# Side-chain edits to a minibinder against a Clostridium phage head morphogenesis domain

A surface that mixes hydrophobic side chains with lysines, arginines and acids poses a double problem: a binder must bury the nonpolar parts without stranding charges away from water. The Clostridium phage head morphogenesis domain-containing protein presented such a surface to a 68-residue minibinder. All structures and outcomes described here were predicted by a structural model and remain untested by experiment.

Target sequence: MIPRKNTAKDLWKPKRRIEVMYKRRLKQLVKKLQRRLKELKTTEEFIKELRKVANSPEFKRYADREAMKMVTQLFTDAGHTWRETAKKNSKGKEIYEALKKELKGPIGGAINEQIQRNAYLIKSMPLNVSKDITEHVAKEVFKGRRAEAIAEDLQKKVPYMLESKAKLIARTEVSKTSTALTKARAENIGLRFYYWKTSEDVRTRDSHRKMQDVICSFNEPPSPEKANNEKFVGYYDPGCIWNCRCYASVIINIDDIKFPHKVYHNGKIQLMTKKDFLEIMI

Starting binder: NEEYIQKLFSDIKKDFENGNRNEVFIEIIALAVLAYDSSDDDDDDDDDLFSPFSDEEIDFLDKAISSI

Structure prediction before any mutation:
């Protein structure tokens, strides 16, 4: 059995630069929100202003634009064909017609869905922070703290609450969007099998680390936890749970697989021969 | 490619006014792709999808993006 070469330079891996840019843009949004909250003194004032922001057309348009930028950057970078065509010809019409054809297929739906999802997550931040404020105040009142002390703490805590939610979105949604686009492209050409790939980050969950190079199918999203005898969290594709940077490395040609190989099938990780694997491809 | 970018803007405006949401979606993504490929890829500077457009044109594009 020849050991499979494991490299973190897979073309399917989303560029970390896109996550860093999304995080930076969301931080800029957070700074604008923090300035609006700067001189507020009471819990009621914080909640009122956050609700006003949530209903603001300017904020909603900003969220829509930032979501579209991130998803578009992932689409452009993952689509080497588009970048190669653009560099080669510089003819906008030919690029537009090829892009139009691709966007009418399944990837267009995946792009739109990820834009709408990310826009919704950003738009929900002010109200989610308002909810966190309400819960925090209730806990502190139960402890017997005075309203004035609680309100002074909010000046320090609310900026952090906003930053925390923005960071979580940036860390998770780039990977989730990348997987959605990869899945859509694979399915469009009849491919469904991939290697589960982890990031090189040592902070990867233990259940996900155990999934490294396991062959999975987009038709049967795995439970990394259940398959590895850990507490069940759900069934999901790589990168599609909070704080996950895993990705799908699509298998183009099954003859490149080095058997026997670990395959996730019927809820279990199984060591399969080529014969075993060919039987499940039907 | 600035000539075609202006054509895309005109097409977006026409399709937005006509309620052609699918065409607006395609055209906005195409505009973003062309703007991204025109930028310096080695630099992480803020990209501005709308840098060649006036403030009024940018306000319209923001409305069109929100209509998707």
């Amino acid at each position: 059995m020849i050991p499979r070469k494991n490299t973190a330079k897979d073309l399917w891996k989303p560029k970390r630069r896109i996550e860093v840019m999304y995080k930076r843009r969301l931080k800029q949004l957070v700074k604008k929100l923090q300035r609006r909250l700067k001189e507020l003194k009471t819990t009621e004032e914080f909640i009122k202003e956050l609700r006003k922001v949530a209903n603001s057309p300017e904020f909603k348009r900003y969220a829509d634009r930032e979501a579209m930028k991130m998803v578009t950057q992932l689409f452009t970078d993952a689509g080497h064909t588009w970048r190669e065509t653009a560099k080669k010809n510089s003819k906008g019409k030919e690029i537009y017609e090829a892009l139009k054809k691709e966007l009418k297929g399944p990837i267009g739906g995946a792009i739109n869905e990820q834009i709408q999802r990310n826009a919704y997550l950003i738009k929900s931040m002010p109200l989610n922070v308002s909810k966190d404020i309400t819960e925090h105040v209730a806990k502190e009142v139960f402890k017997g703290r005075r309203a004035e002390a609680i309100a002074e703490d909010l000046q320090k805590k609310v900026p952090y609450m906003l930053e925390s939610k923005a960071k979580l979105i940036a860390r998770t949604e780039v990977s989730k969007t990348s997987t959605a686009l990869t899945k859509a492209r694979a399915e469009n050409i009849g491919l469904r099998f991939y290697y589960w790939k982890t990031s090189e980050d040592v902070r990867t969950r233990d259940s996900h680390r155990k999934m490294q190079d396991v062959i999975c199918s987009f038709n049967e999203p795995p439970s990394p936890e259940k398959a590895n005898n850990e507490k069940f969290v759900g069934y999901y594709d790589p990168g599609c749970i909070w704080n996950c940077r895993c990705y799908a490395s699509v298998i183009i040609n099954i003859d490149d697989i080095k058997f026997p190989h670990k395959v996730y099938h019927n809820g279990k990780i199984q060591l399969m021969t080529k014969k075993d694997f060919l039987e499940i491809m039907i | 490619n600035e000539e075609y970018i202006q054509k895309l803007f005109s097409d977006i405006k026409k399709d937005f006014e006509n309620g052609n949401r699918n065409e607006v979606f395609i055209e906005i993504i195409a505009l973003a792709v062309l703007a991204y490929d025109s930028s310096d890829d080695d630099d992480d500077d803020d990209d501005d999808l709308f840098s060649p457009f006036s403030d009024e044109e940018i306000d319209f594009l923001d409305k069109a993006i929100s209509s998707i």

The binder's second helix lay across a mostly helical site, flanked by its other helices and an acidic loop. Edited positions always belong to the binder.

## 1. Y to Q at position 4

In the first helix, Y4 rested against target G92, K93 and Y96. Applied to the starting design, the edit was predicted to be binding-neutral and was not kept. Glutamine reached only G92, and binder E27 and L34 lost their packing. A new hydrogen bond from binder D11 to target Y96 may have compensated.

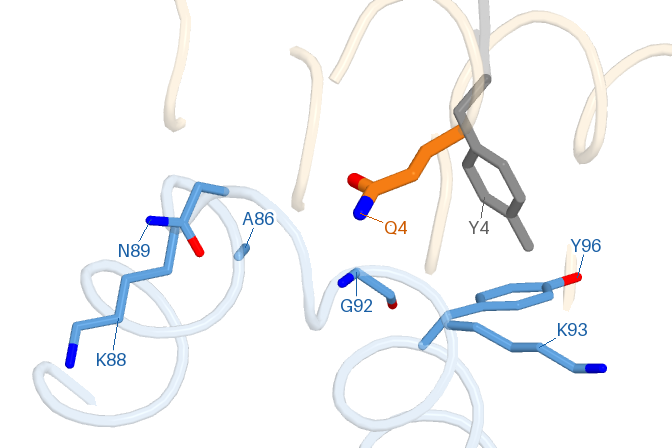
Y to Q at position 4 near target G92, K93 and Y96, with the old side chain gray, the new one orange and target residues blue. These views use one predicted model apiece and draw its polar contacts as dashes; some don't hold up in repeat predictions, and the text doesn't count them.

## 2. Y to H at position 36

Y36, in the second helix, packed against target Q73 and T76. The edit yielded a binder expected to grip just as firmly as the starting design, which was retained. Histidine only grazed these residues, suggesting that close packing by the tyrosine ring contributed little.

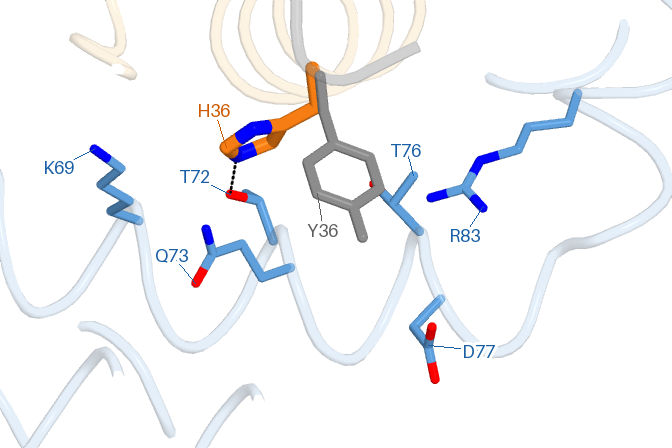
Y to H at position 36, with target Q73, T76 and neighbors.

## 3. A to V at position 32

One helical turn earlier, A32 touched target T72. The edited interface was plausibly as stable as before, and alanine stayed. Valine fitted against T72 but found no further partner, while the salt bridge from binder E23 to target K100 disappeared.

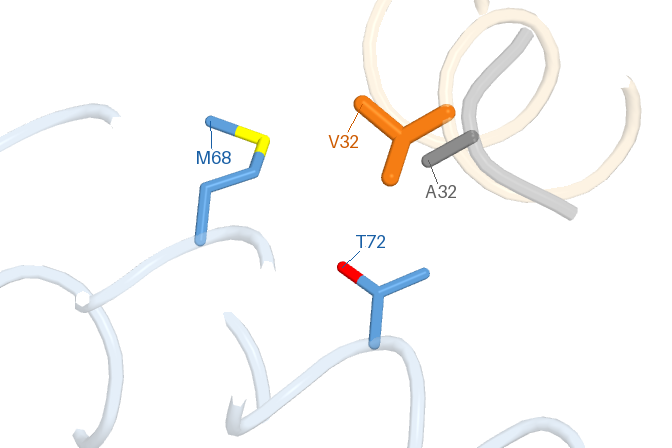
A to V at position 32, with target M68 and T72.

## 4. I to V at position 29 and D to I at position 43

I29, in the second helix, sat among target M68, F75 and L103, while D43 in the loop brushed target R17. With both edits introduced, predicted affinity rose, making this the best design so far.

V29 kept F75 and L103 and exchanged M68 for T72. I43 packed against target M21 and Q73, and its backbone hydrogen-bonded to R17. Binder V33 also reached target R83, although E23, E27 and L34 lost contacts. A smaller side chain may have reseated the helix, or the loop may have profited from trading a charge for nonpolar surface. Neither edit was tested alone.

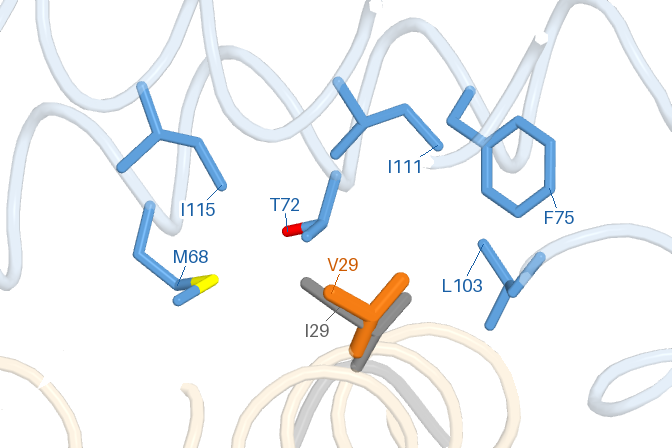
I to V at position 29, with target M68, T72, F75, L103, I111 and I115.

## 5. I to V at position 26 and S to E at position 39

I26, in the second helix, lay against target K100, L103 and K104; S39 in the loop had no lasting partner. This candidate's predicted engagement with the target faded, and both edits were dropped. V26 kept the same neighbors and E39 found none. Binder E23 paired with target K104, but Y4, V29 and V33 each lost some packing. Either thinner packing at 26 or added charge in an already acidic loop could have been responsible.

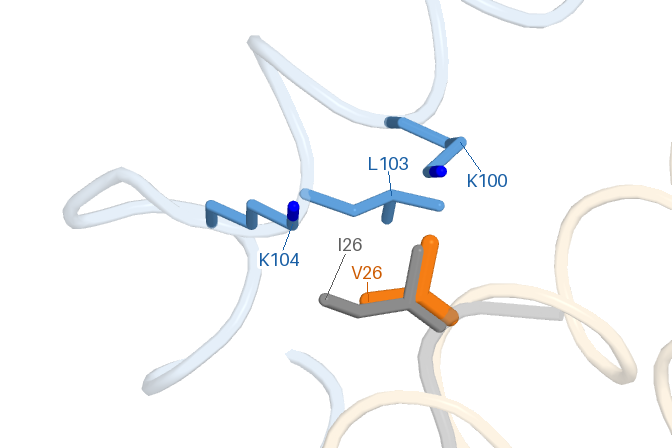
I to V at position 26, with target K100, L103 and K104.

## 6. S to W at position 66

S66, in the fourth helix, hydrogen-bonded to target D64. With tryptophan there, modelled binding dropped, and serine was retained. The binder could no longer be placed reliably, so any explanation is tentative: a bulky indole may not fit where a small hydroxyl met the carboxylate.

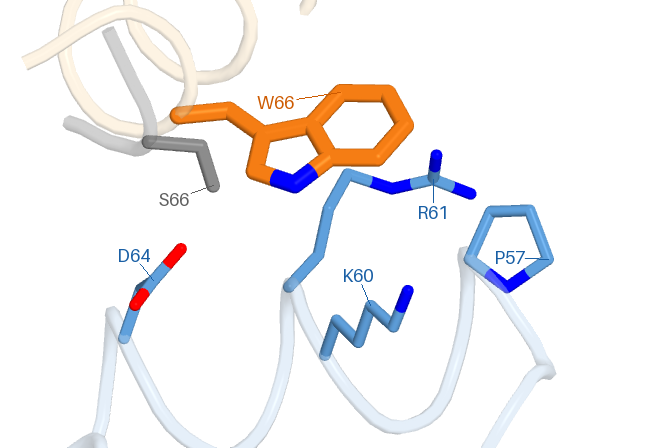
S to W at position 66, with target P57, K60, R61 and D64.

## 7. Y to G at position 4 and V to L at position 33

Y4 now touched target K93, and V33 in the second helix nestled against target F75, R83 and L99. Applied to the best design so far, the pair was predicted to disfavor binding and was discarded. No dependable arrangement of the complex emerged. Glycine may have weakened the first helix, or leucine may have crowded the central interface; the two effects could not be separated.

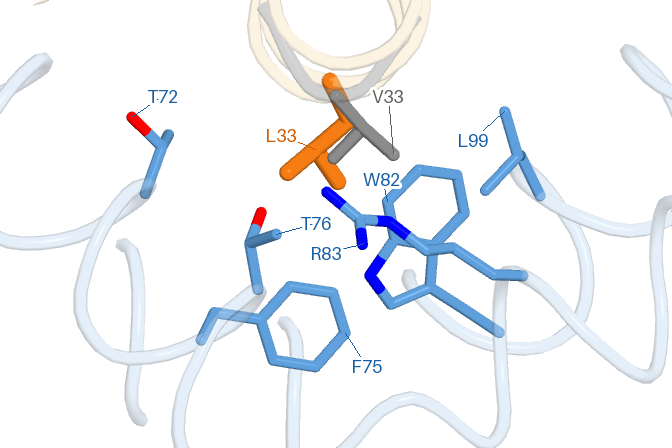
V to L at position 33, with target F75, W82, R83, L99 and neighbors.

## 8. D to S at position 37

D37, late in the second helix, had initially formed a salt bridge with target R83 but by now only skimmed K87. The edit yielded a binder predicted to grip far more firmly, and it became the best design so far.

Serine itself made only light contact with target T76, W82, R83 and A86. Around it, binder V33 shifted from R83 to W82, L34 regained target I95, and Y36 gained a backbone hydrogen bond to R83, although I43 left M21. Burying a poorly paired carboxylate is costly, so a small neutral residue probably let the helix settle more favorably.

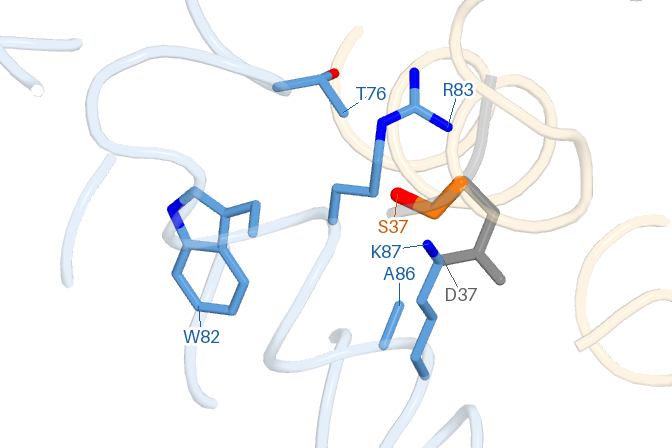
D to S at position 37, with target T76, W82, R83, A86 and K87.

## 9. K to M at position 7

K7, in the first helix, made no persistent contact with the target. The edited interface was plausibly less stable, so lysine stayed. Methionine likewise touched nothing, while binder V29 and A30 gained packing on target I111 and L99, respectively. These contacts did not explain the decline.

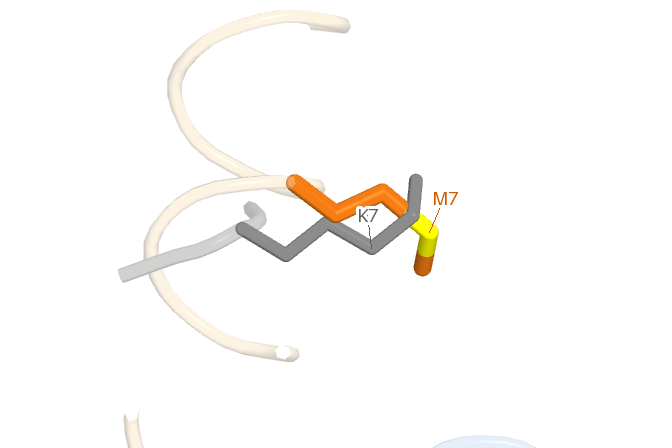
K to M at position 7, with no target residue near enough to draw.

## 10. I to V at position 28

I28, in the second helix, leaned on target M68. With valine introduced, computed affinity fell, and the edit was set aside. Valine still met M68, but neighboring V29 lost target T72. The extra carbon of isoleucine may have helped brace this stretch of helix.

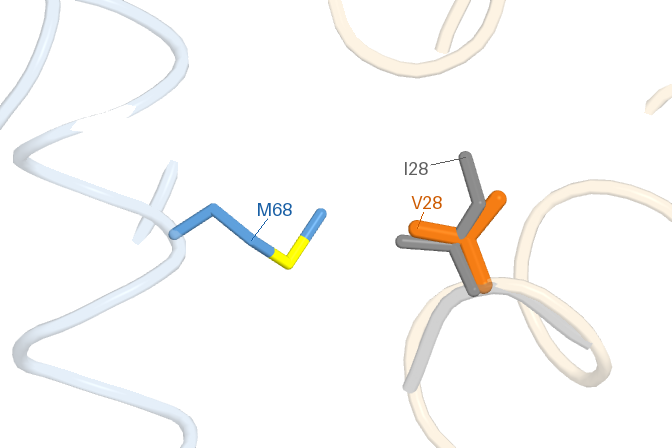
I to V at position 28, with target M68.

## 11. Y to I at position 36

Y36 packed against target Q73 and T76 and held its backbone hydrogen bond to R83. This candidate's engagement likely remained steady, and tyrosine was kept. Isoleucine preserved those interactions and added T72. Together with the histidine result, this suggested a tolerant position with no need for an aromatic ring.

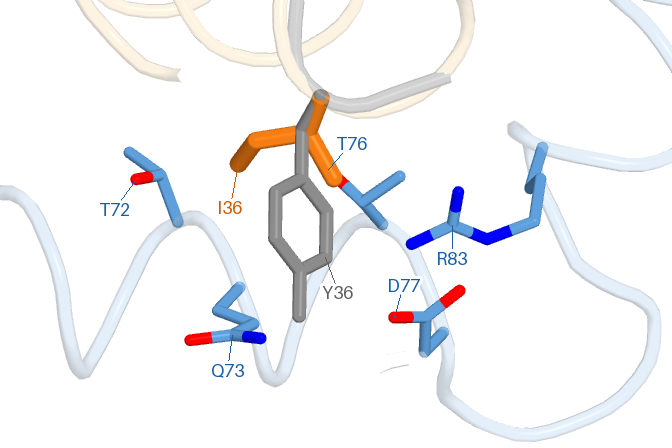
Y to I at position 36, with target T72, Q73, T76, D77 and R83.

## 12. D to Q at position 41

D41 in the loop, originally salt-bridged to target R83, now hardly reached it. With glutamine, binding held steady in the model, and the edit was not adopted. Q41 merely brushed target R17, consistent with a peripheral position whose charge mattered little.

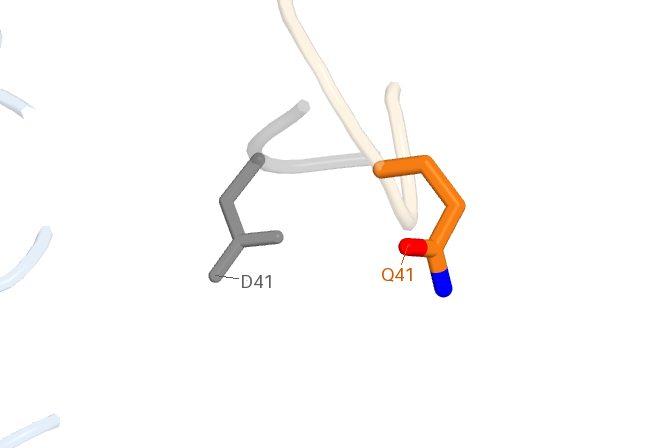
D to Q at position 41, with the old binder superposed on the new pose and no target residue near enough to draw.

## 13. A to M at position 32

A32 still touched only target T72. The edit was predicted to favor binding and gave a new best design so far. Methionine spanned target M68, K69 and T72. Its long, flexible side chain probably covered nonpolar surface beyond the reach of alanine or the valine tried in the starting design.

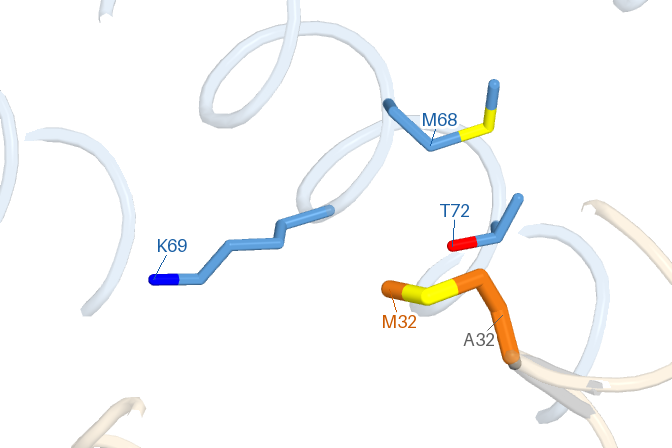
A to M at position 32, with target M68, K69 and T72.

## 14. D to E at position 11

D11, in the first helix, had no stable target partner. The edit yielded a binder expected to grip less firmly and was not carried forward. Glutamate hydrogen-bonded to target Y96 and formed a salt bridge with K100, and binder V33 gained T76. However, binder Y4 lost G92 and Y96, and V29 lost F75. The new polar links apparently failed to repay the lost packing.

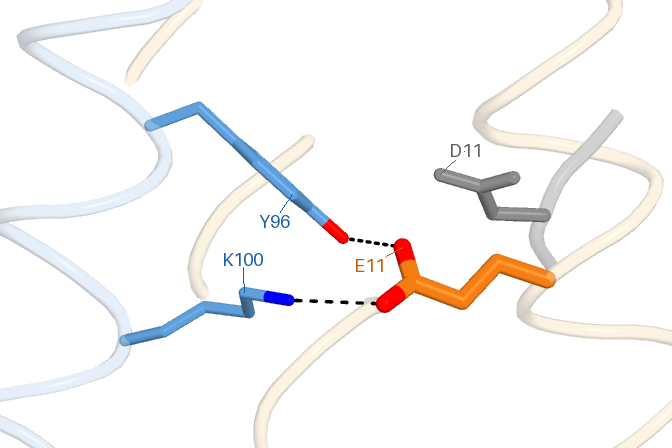
D to E at position 11, with target Y96 and K100.

## What the predictions favored

The best design overall was candidate 13, predicted to bind far better than the start. It carried I to V at position 29, A to M at position 32, D to S at position 37 and D to I at position 43.

Final binder: NEEYIQKLFSDIKKDFENGNRNEVFIEIVALMVLAYSSSDDDIDDDDDLFSPFSDEEIDFLDKAISSI

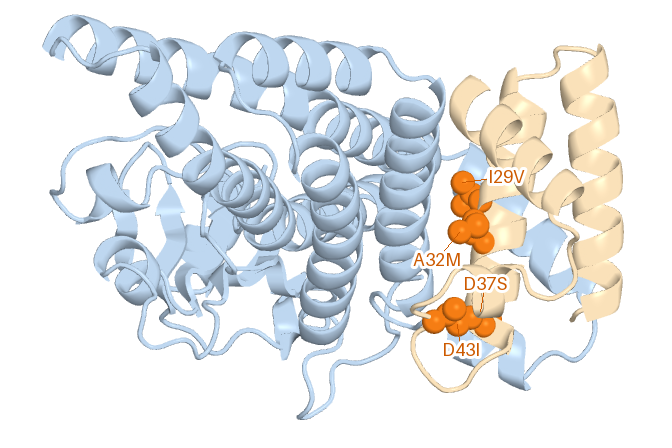
The final complex, with the target pale blue, the binder pale orange and side chains differing from the start as orange spheres.

The predictions favored a hydrophobic face on the binder's second helix: F25 against target I111, I26 against L103, I28 against M68, V29 and V33 around F75, and L34 against I95. Position 32 did best with a long nonpolar side chain, and position 37 with a small neutral one. At the flanks, binder Y4 and L8 covered target Y96, while D42, D62 and S66 paired with target R17, R65 and D64, respectively. Positions 36 and 41 tolerated the substitutions tried.

The predictions argued against a poorly paired acid at 37, a shorter side chain at 28, tryptophan at 66, methionine at 7, and new salt bridges bought at the expense of packing. Valine at 26 with glutamate at 39, and glycine at 4 with leucine at 33, were disfavored as pairs.